User: The target is a condensation domain-containing protein from Micromonospora, possibly just one domain of it, and the starting design is an 88-residue minibinder.

Target sequence: MRYLEPPEVDLFLQDLRDGPSRRFRRVVVRYASDGISVDSLAAAQQRLIDDVPELADRVRRDQGGWRYEPCPVAPEVYVETHQIDIEDEAARTRLNLERDRPLDPVMGPLIRISVLRYRSGDAHLLLALHELAARMRSSRAVMRSLLAVATPVSPPAG

Starting design: RRRRRRRRFVVVSSSSRRIVPRYDDLIEKLYREFREKLEALEESKGAVSRDDIFDALDEMLKILDPLQAKYLEELERDRRRRRRDDDD

A model of the two together, with the target as the first chain:
Amino acid sequence: MRYLEPPEVDLFLQDLRDGPSRRFRRVVVRYASDGISVDSLAAAQQRLIDDVPELADRVRRDQGGWRYEPCPVAPEVYVETHQIDIEDEAARTRLNLERDRPLDPVMGPLIRISVLRYRSGDAHLLLALHELAARMRSSRAVMRSLLAVATPVSPPAG
Amino acid sequence: RRRRRRRRFVVVSSSSRRIVPRYDDLIEKLYREFREKLEALEESKGAVSRDDIFDALDEMLKILDPLQAKYLEELERDRRRRRRDDDD
């Protein structure tokens, strides 16, 4: 548990004031034609949190200032399953809604991993990092690590 | 060890999300009211200080934190109920 540095406090205050804007989070979207293993994503998320504990934190105030503290709600992989094709306009609508869904540093946590599954078994993988977290780890690097473990690599067992 | 407690909530099913949208709506309303309060202060005083933001946030958190606690209790209760239903 640690205090925010002055630039982090400035960013947090701007987020509180301007929250409707989308500038306080990084969202990366990737397509996975062979689908996504949610269990592998959950394991990868836990490894990221082991490495950067602040990803599972929220921002709160005490007498010493603003600090990262454990969020009572653990980070989870959010999953939607839709009986539509990825090419349908409904799929684009769902993608944009999840891309736009706020990431709240006061409630926490500072990371969200989302999977949108489609009829053919393909999926979109979304990573949202609050800008505070994006200062600690590159959102594109995190996405690459998620894809490396969550996409199927082996032939099906049958 | 602390990592084991966090692992309990790694994957969320779509049925769990039906409870979440109700609290998400309440939380969004609270943030909207918070921002409206800051806008009103800026209009009346010409500026919003850091102390104004912190005070408004503290006021909002007095409502928000009990809501989150109730939500977590409801999730835990639902998990227990579903386990009993599965134990034919």

How does the binder sit?

Advisor: It lays two helices against the target. Binder residues Phe34, Ile53, Phe54 and Leu57 cover a hydrophobic patch formed by the target's Leu13, Leu16, Trp66 and Val106, while binder Ile27 and Leu64 rest on target Met107. Nearby, the binder's Glu42, Asp58 and Asp65 pair with the target's Arg17, Arg61 and Arg60, respectively. Every structure and effect here is computed rather than measured, resting on a model's assessment of the predicted interface.

User: What happens on changing the binder's tyrosine 31 to arginine?

Advisor: Tyr31, in the first helix, lies against target Asp104 and hydrogen-bonds to it. The edit is predicted to strengthen binding, and this mutant becomes the current lead. The pose shifts, and Arg31 forms salt bridges with the target's Asp15 and Asp104, hydrogen-bonds to the Asp15 backbone and touches Pro20. A long, positive side chain probably suits the space between two acids. Elsewhere, binder Asp24 gains a salt bridge to target Arg101, and binder Arg35 a hydrogen bond to the target's Gly19 backbone.

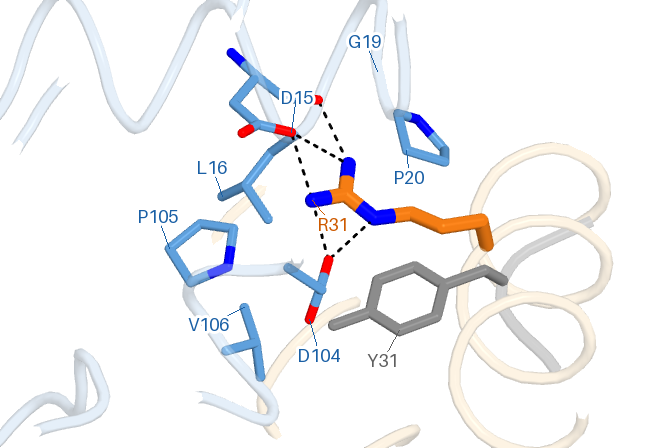
Tyrosine 31 to arginine near target Asp15, Pro20 and Asp104, with the old side chain gray, the new one orange and target residues blue. Each close-up shows one of several predicted models, with close polar atoms joined by dashes; a bond that most other predictions lack is treated as absent in the text.

User: What about serine 13 to aspartate?

Advisor: This binder loop residue only grazes the target's Tyr78, Val79 and Thr81. Predicted binding is essentially unchanged, so the current lead stays. Asp13 just brushes target Val79, and a few contacts come and go elsewhere. The position seems too peripheral for the added charge to matter.

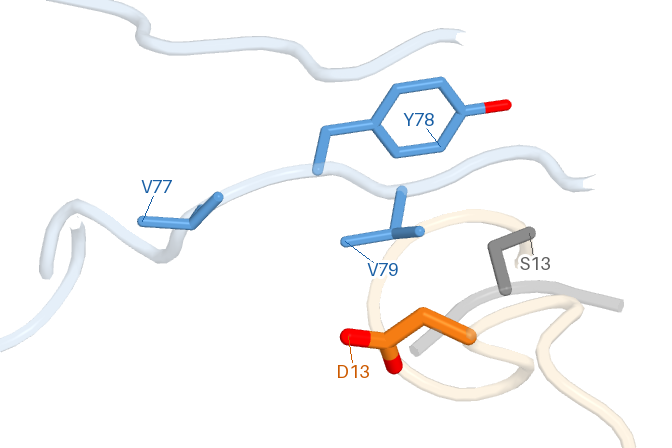
Serine 13 to aspartate beside target Val77, Tyr78 and Val79.

User: And arginine 22 to glutamate?

Advisor: Arg22, in the binder's first helix, has no consistent contact with the target. Reversing its charge is predicted to diminish binding greatly, and no reliable pose emerges. Direct contacts don't explain this, though repulsion from target Glu80 or a disturbance within the binder is conceivable.

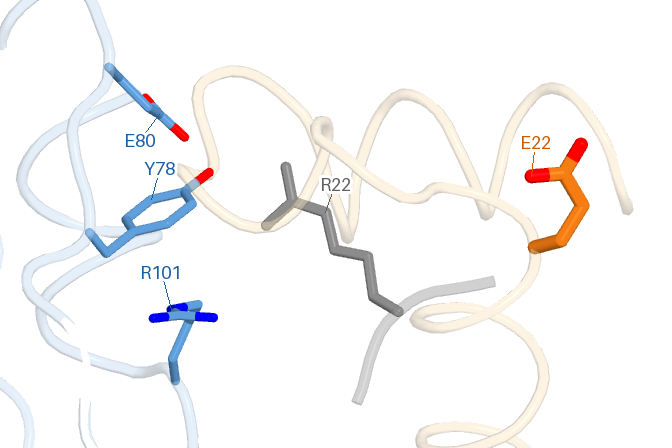
Arginine 22 to glutamate, overlaid on the current lead's pose, with target Tyr78, Glu80 and Arg101.

User: How does arginine 6 to lysine fare?

Advisor: Arg6 sits in a binder loop without any lasting hold on the target. The swap is predicted to weaken binding. Lys6 makes no regular contact either, yet binder Ile53 loses touch with the target's Leu13, Leu16 and Arg17. Nothing at the edited site accounts for that distant change.

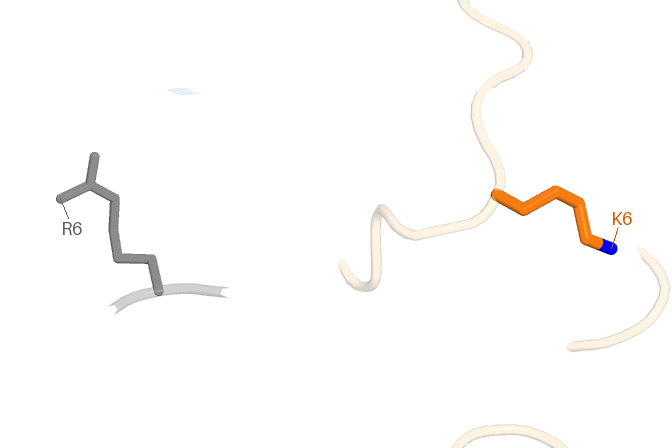
Arginine 6 to lysine, with no target residue near enough to draw.

User: What does arginine 31 to aspartate do?

Advisor: In the current lead, Arg31 links the target's Asp15 and Asp104. With aspartate there, binding is predicted to weaken sharply, and the binder has no dependable placement. A short, negative side chain would presumably forfeit both salt bridges and repel the two acids.

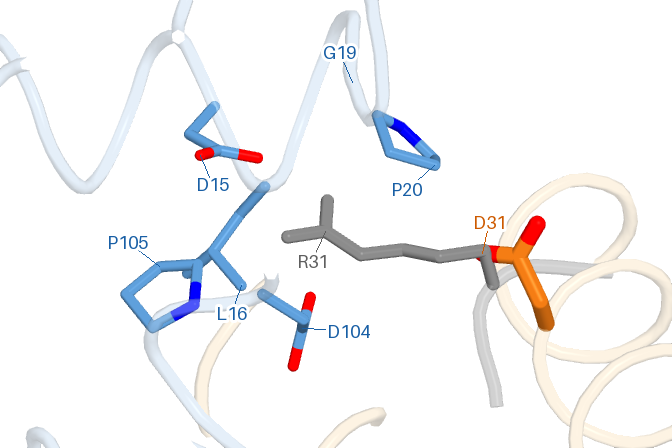
Arginine 31 to aspartate, overlaid on the current lead's pose, near target Asp15 and Asp104.

User: Suppose we change aspartate 58 to tyrosine?

Advisor: Asp58, in the binder's second helix, forms a salt bridge with target Arg61. This edit is predicted to diminish binding severely. The model cannot place the mutant with confidence, plausibly because a bulky, neutral ring cannot supply the negative charge that complements the arginine.

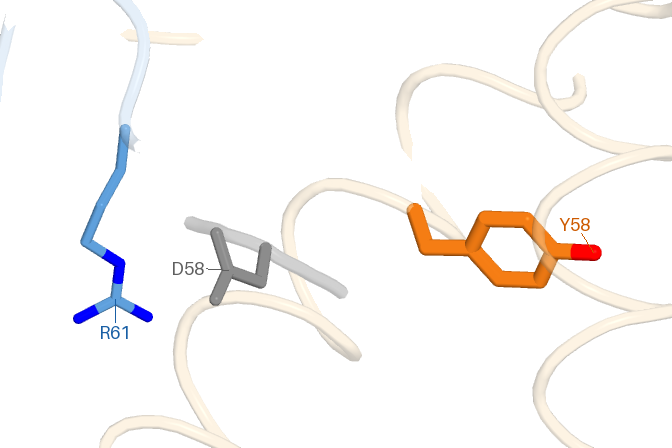
Aspartate 58 to tyrosine, overlaid on the current lead's pose, beside target Arg61.

User: What about arginine 31 to histidine?

Advisor: Besides its two salt bridges, Arg31 reaches the target's Asp15 backbone and Pro20. Histidine is predicted to weaken binding. In a shifted pose, His31 touches and hydrogen-bonds to target Asp104 alone, much as the original tyrosine does, and binder Arg35 loses its bond to target Gly19. Shorter and mostly uncharged, histidine seems unable to span both acids.

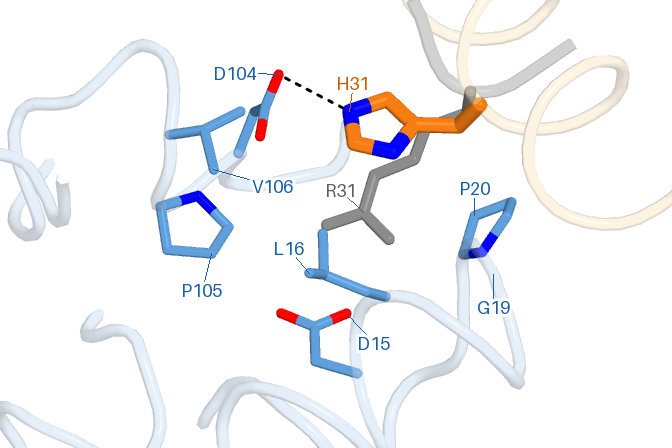
Arginine 31 to histidine among target Asp15, Pro20 and Asp104.

User: And arginine 50 to leucine?

Advisor: Arg50, in the binder's second helix, leans on target Leu13. The edit is predicted to leave binding about where it is, and it is not kept. Leu50 hardly reaches that leucine, and binder Ile53 slips off the target's Leu13 and Leu16. Neither the arginine's charge nor its packing appears essential.

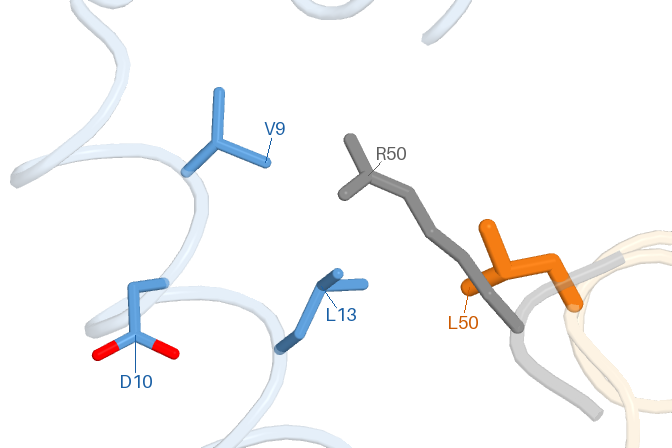
Arginine 50 to leucine near target Val9, Asp10 and Leu13.

User: How about tyrosine 23 to leucine?

Advisor: Tyr23, in the binder's first helix, rests against the target's Val73 and Met107 and hydrogen-bonds to the Met107 backbone. Replacing it is predicted to weaken binding substantially. Leu23 merely skims target Met107, and several contacts elsewhere disappear. Leucine lacks both the ring's reach and its hydroxyl, and either loss could be responsible.

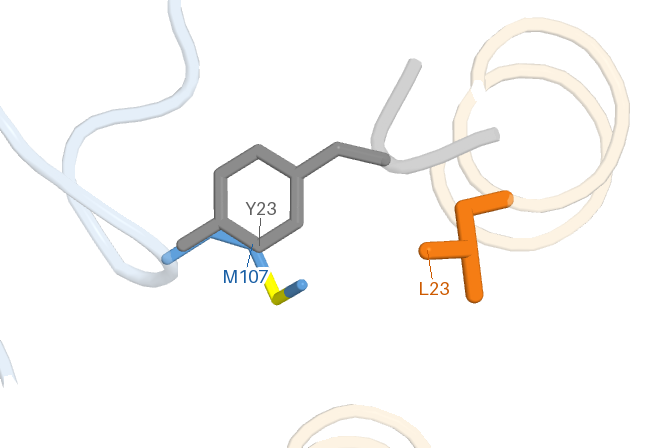
Tyrosine 23 to leucine beside target Met107.

User: What comes of phenylalanine 54 to tryptophan?

Advisor: Phe54, in the binder's second helix, contacts the target's Leu13, Leu16, Arg61 and Trp66. Binding is predicted to diminish greatly with tryptophan. Trp54 keeps Arg61 and Trp66 but loses both leucines, and binder Ile53 also leaves target Leu16. The larger ring may fit poorly and hold the helix off the hydrophobic patch.

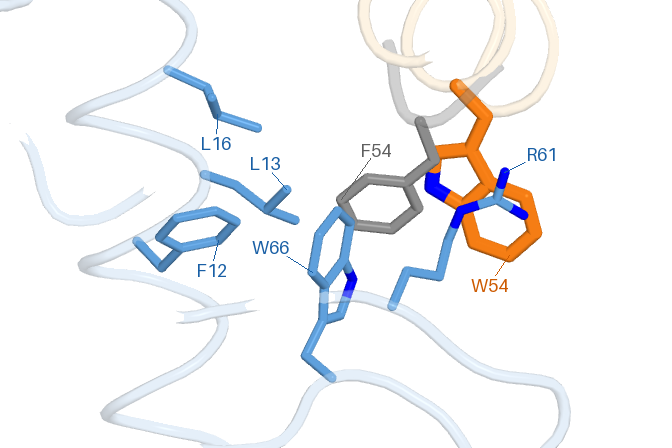
Phenylalanine 54 to tryptophan among target Leu13, Leu16, Arg61 and Trp66.

User: And leucine 64 to glutamine?

Advisor: Leu64, further along that helix, nestles against target Met107. The edit is predicted to weaken binding. The pose moves, Gln64 makes only glancing contact with the target's Asp104, Val106 and Met107, and the binder's Arg50 and Ile53 lose target Leu13. A polar amide is probably a poor partner for the greasy valine and methionine.

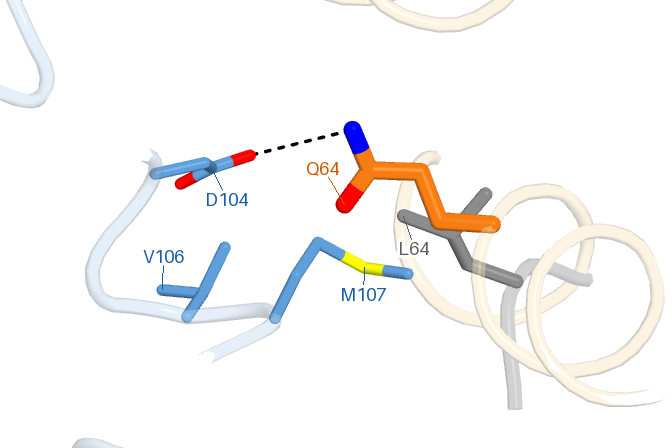
Leucine 64 to glutamine near target Asp104, Val106 and Met107.

User: What is the effect of arginine 35 to tryptophan?

Advisor: Arg35, in the binder's first helix, hydrogen-bonds to the backbone of target Gly19. Tryptophan is predicted to diminish binding by a wide margin. Trp35 lies on the target's Gly19 and Pro20 without that bond, the pose shifts, and binder Arg31 loses its contact with Pro20. The rigid ring may trade a useful polar link for bulk that disturbs its neighbor.

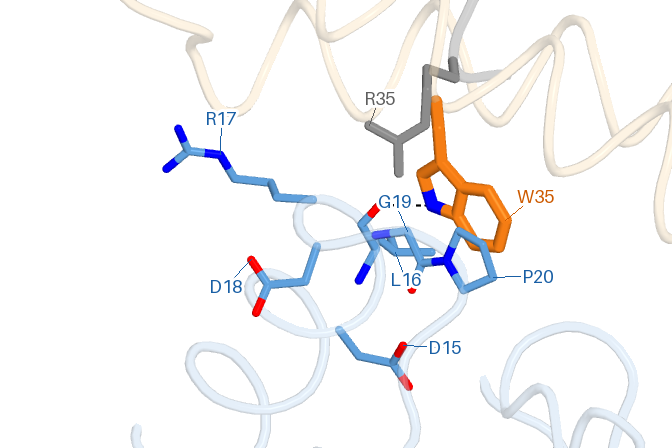
Arginine 35 to tryptophan beside target Asp18, Gly19 and Pro20.

User: What about glutamine 68 to glycine?

Advisor: Gln68, in the binder's second helix, hydrogen-bonds to target Arg58 and to the backbone of target Met107, which it also lies against. This edit is predicted to weaken binding drastically, leaving no trustworthy pose. Removing the side chain probably costs both bonds, and glycine may also loosen the helix.

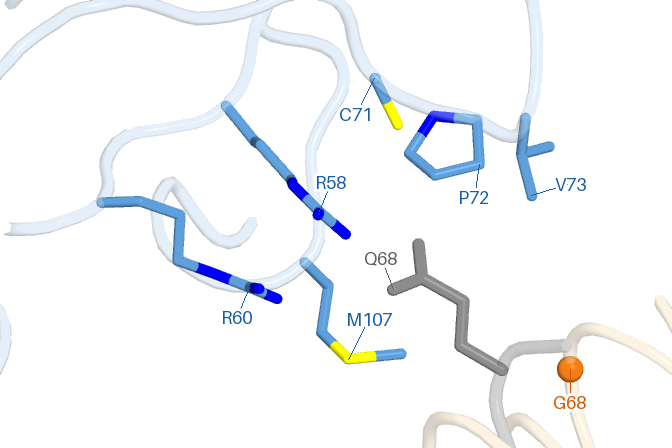
Glutamine 68 to glycine, overlaid on the current lead's pose, near target Arg58, Val73 and Met107.

User: How does arginine 31 to lysine compare?

Advisor: Arg31 engages the target's Asp15 and Pro20 as well as Asp104. Lysine is predicted to diminish binding. Lys31 retains only the packing and salt bridge with Asp104, while the binder's links from Asp24 to target Arg101 and from Arg35 to target Gly19 vanish. Charge alone seems insufficient, as arginine's broad guanidinium group can serve more partners than lysine's single amine.

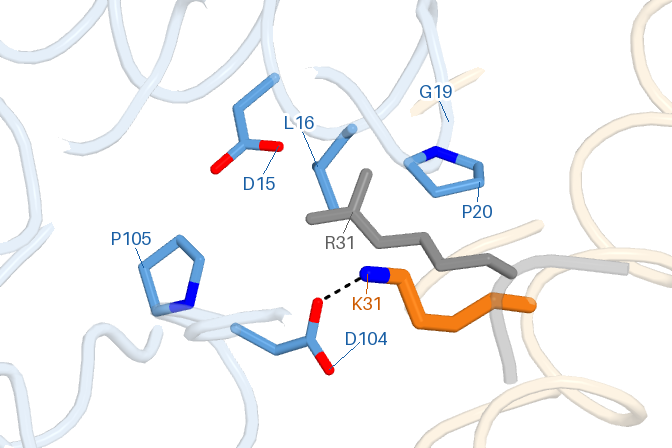
Arginine 31 to lysine among target Asp15, Pro20 and Asp104.

User: And phenylalanine 54 to glycine?

Advisor: The binder's Phe54 ring sits among the target's Leu13, Leu16, Arg61 and Trp66. Removing it is predicted to boost binding, and this mutant, which also carries Arg31, becomes the current lead. Gly54 scarcely touches the target's Arg61 and Trp66. Binder Arg31 gains contact with target Leu16, while binder Ile53 loses target Leu13. These contacts don't explain the gain, but the tryptophan result fits the idea that bulk here hinders seating.

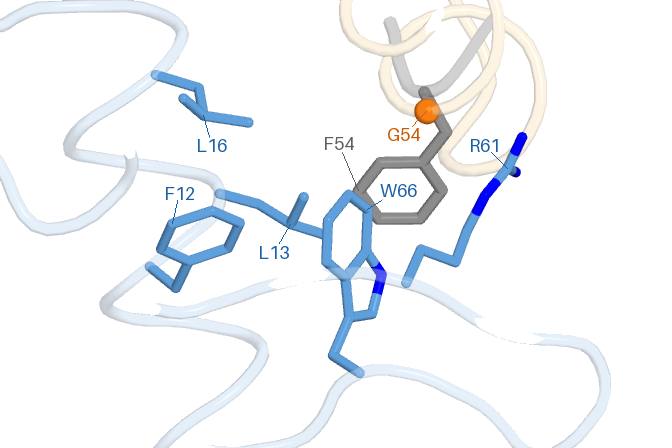
Phenylalanine 54 to glycine among target Leu13, Leu16, Arg61 and Trp66.

User: What happens with aspartate 58 to glutamate?

Advisor: The binder's Asp58 pairs with target Arg61. Predicted binding holds steady, so the current lead keeps its aspartate. Glu58 makes the same salt bridge. Taken with the tyrosine mutant, this suggests that the negative charge matters more than the exact length.

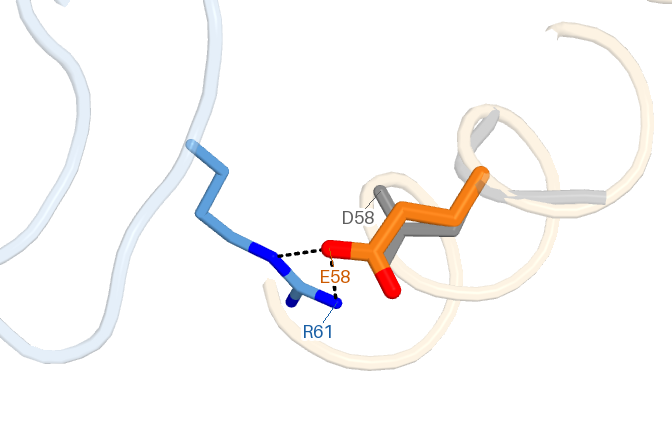
Aspartate 58 to glutamate beside target Arg61.

User: What about leucine 64 to isoleucine?

Advisor: The binder's Leu64 rests on target Met107. No real change in binding is predicted, and the leucine stays. Ile64 settles on target Val106 instead, and binder Gln68 picks up target Pro72. Unlike glutamine, isoleucine keeps the position hydrophobic, which is probably why it serves about as well.

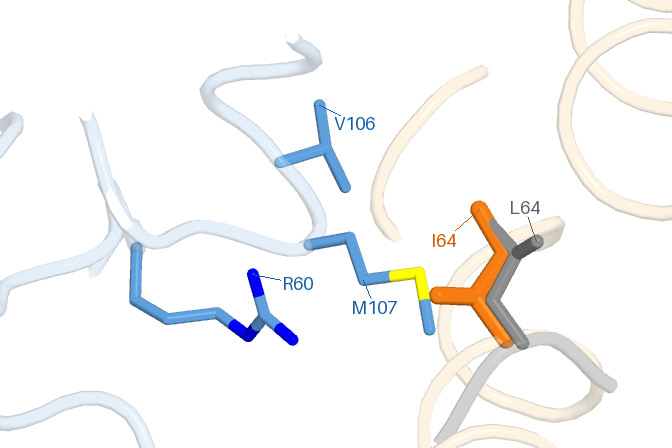
Leucine 64 to isoleucine near target Arg60, Val106 and Met107.

User: And leucine 61 to aspartate?

Advisor: Leu61, in the binder's second helix, lies along target Arg60. The edit is predicted to weaken binding greatly. Asp61 keeps that contact and adds a salt bridge to it, and binder Asp65 gains one with target Arg58. However, the pose shifts, and binder Ile53 trades the target's Leu16 and Arg17 for Leu13. Placing a charge near target Val106 may cost more than the new bridges repay.

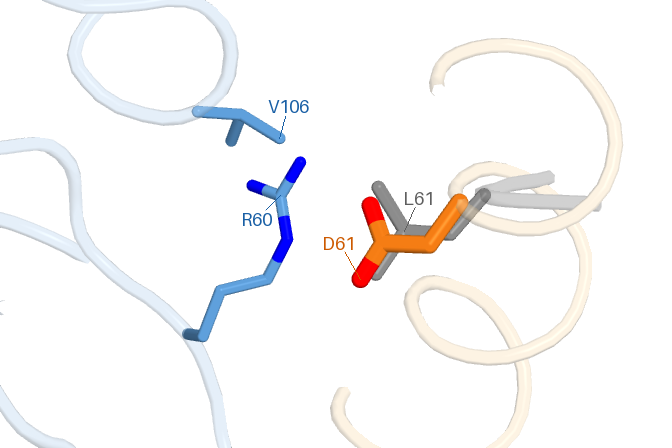
Leucine 61 to aspartate beside target Arg60 and Val106.

User: Which design comes out best overall?

Advisor: The one carrying tyrosine 31 to arginine and phenylalanine 54 to glycine. Together these edits are predicted to strengthen binding greatly over the starting design, and the interface is modelled with confidence.

Final design: RRRRRRRRFVVVSSSSRRIVPRYDDLIEKLRREFREKLEALEESKGAVSRDDIGDALDEMLKILDPLQAKYLEELERDRRRRRRDDDD

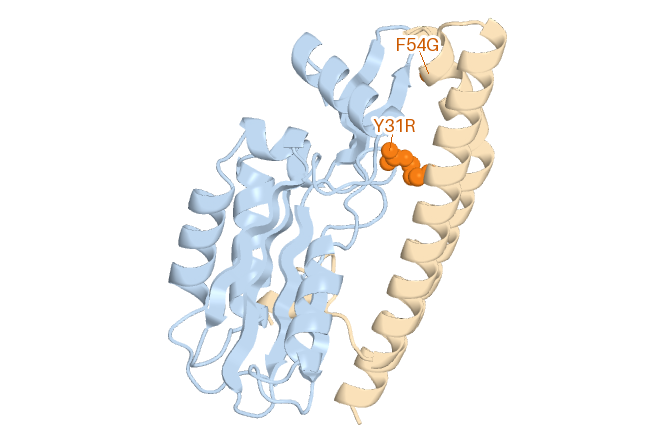
The final complex, with the target pale blue, the binder pale orange and the side chains that differ from the start as orange spheres.

User: So what does this target want from a binder?

Advisor: The predictions favor a hydrophobic center surrounded by well-matched polar groups. On the binder's first helix, they favor arginine at 31 to span the target's Asp15 and Asp104, ahead of tyrosine, histidine, lysine and especially aspartate. They also favor keeping Tyr23 against target Met107, Arg35 at the target's Gly19 backbone and, for unclear reasons, Arg22.

On the second helix, they favor glycine over a large ring at 54, either acid at 58 facing target Arg61, leucine at 61, leucine or isoleucine at 64, and glutamine at 68 to bond with target Arg58 and the Met107 backbone. The binder's Phe34, Ile53 and Leu57 cover target Leu16, though no mutant tests them, and positions 13 and 50 tolerate the edits tried.

The predictions argue against acids at binder positions 22, 31 and 61, bulky rings at 35, 54 and 58, and a polar side chain at 64, even when such an edit adds a contact of its own.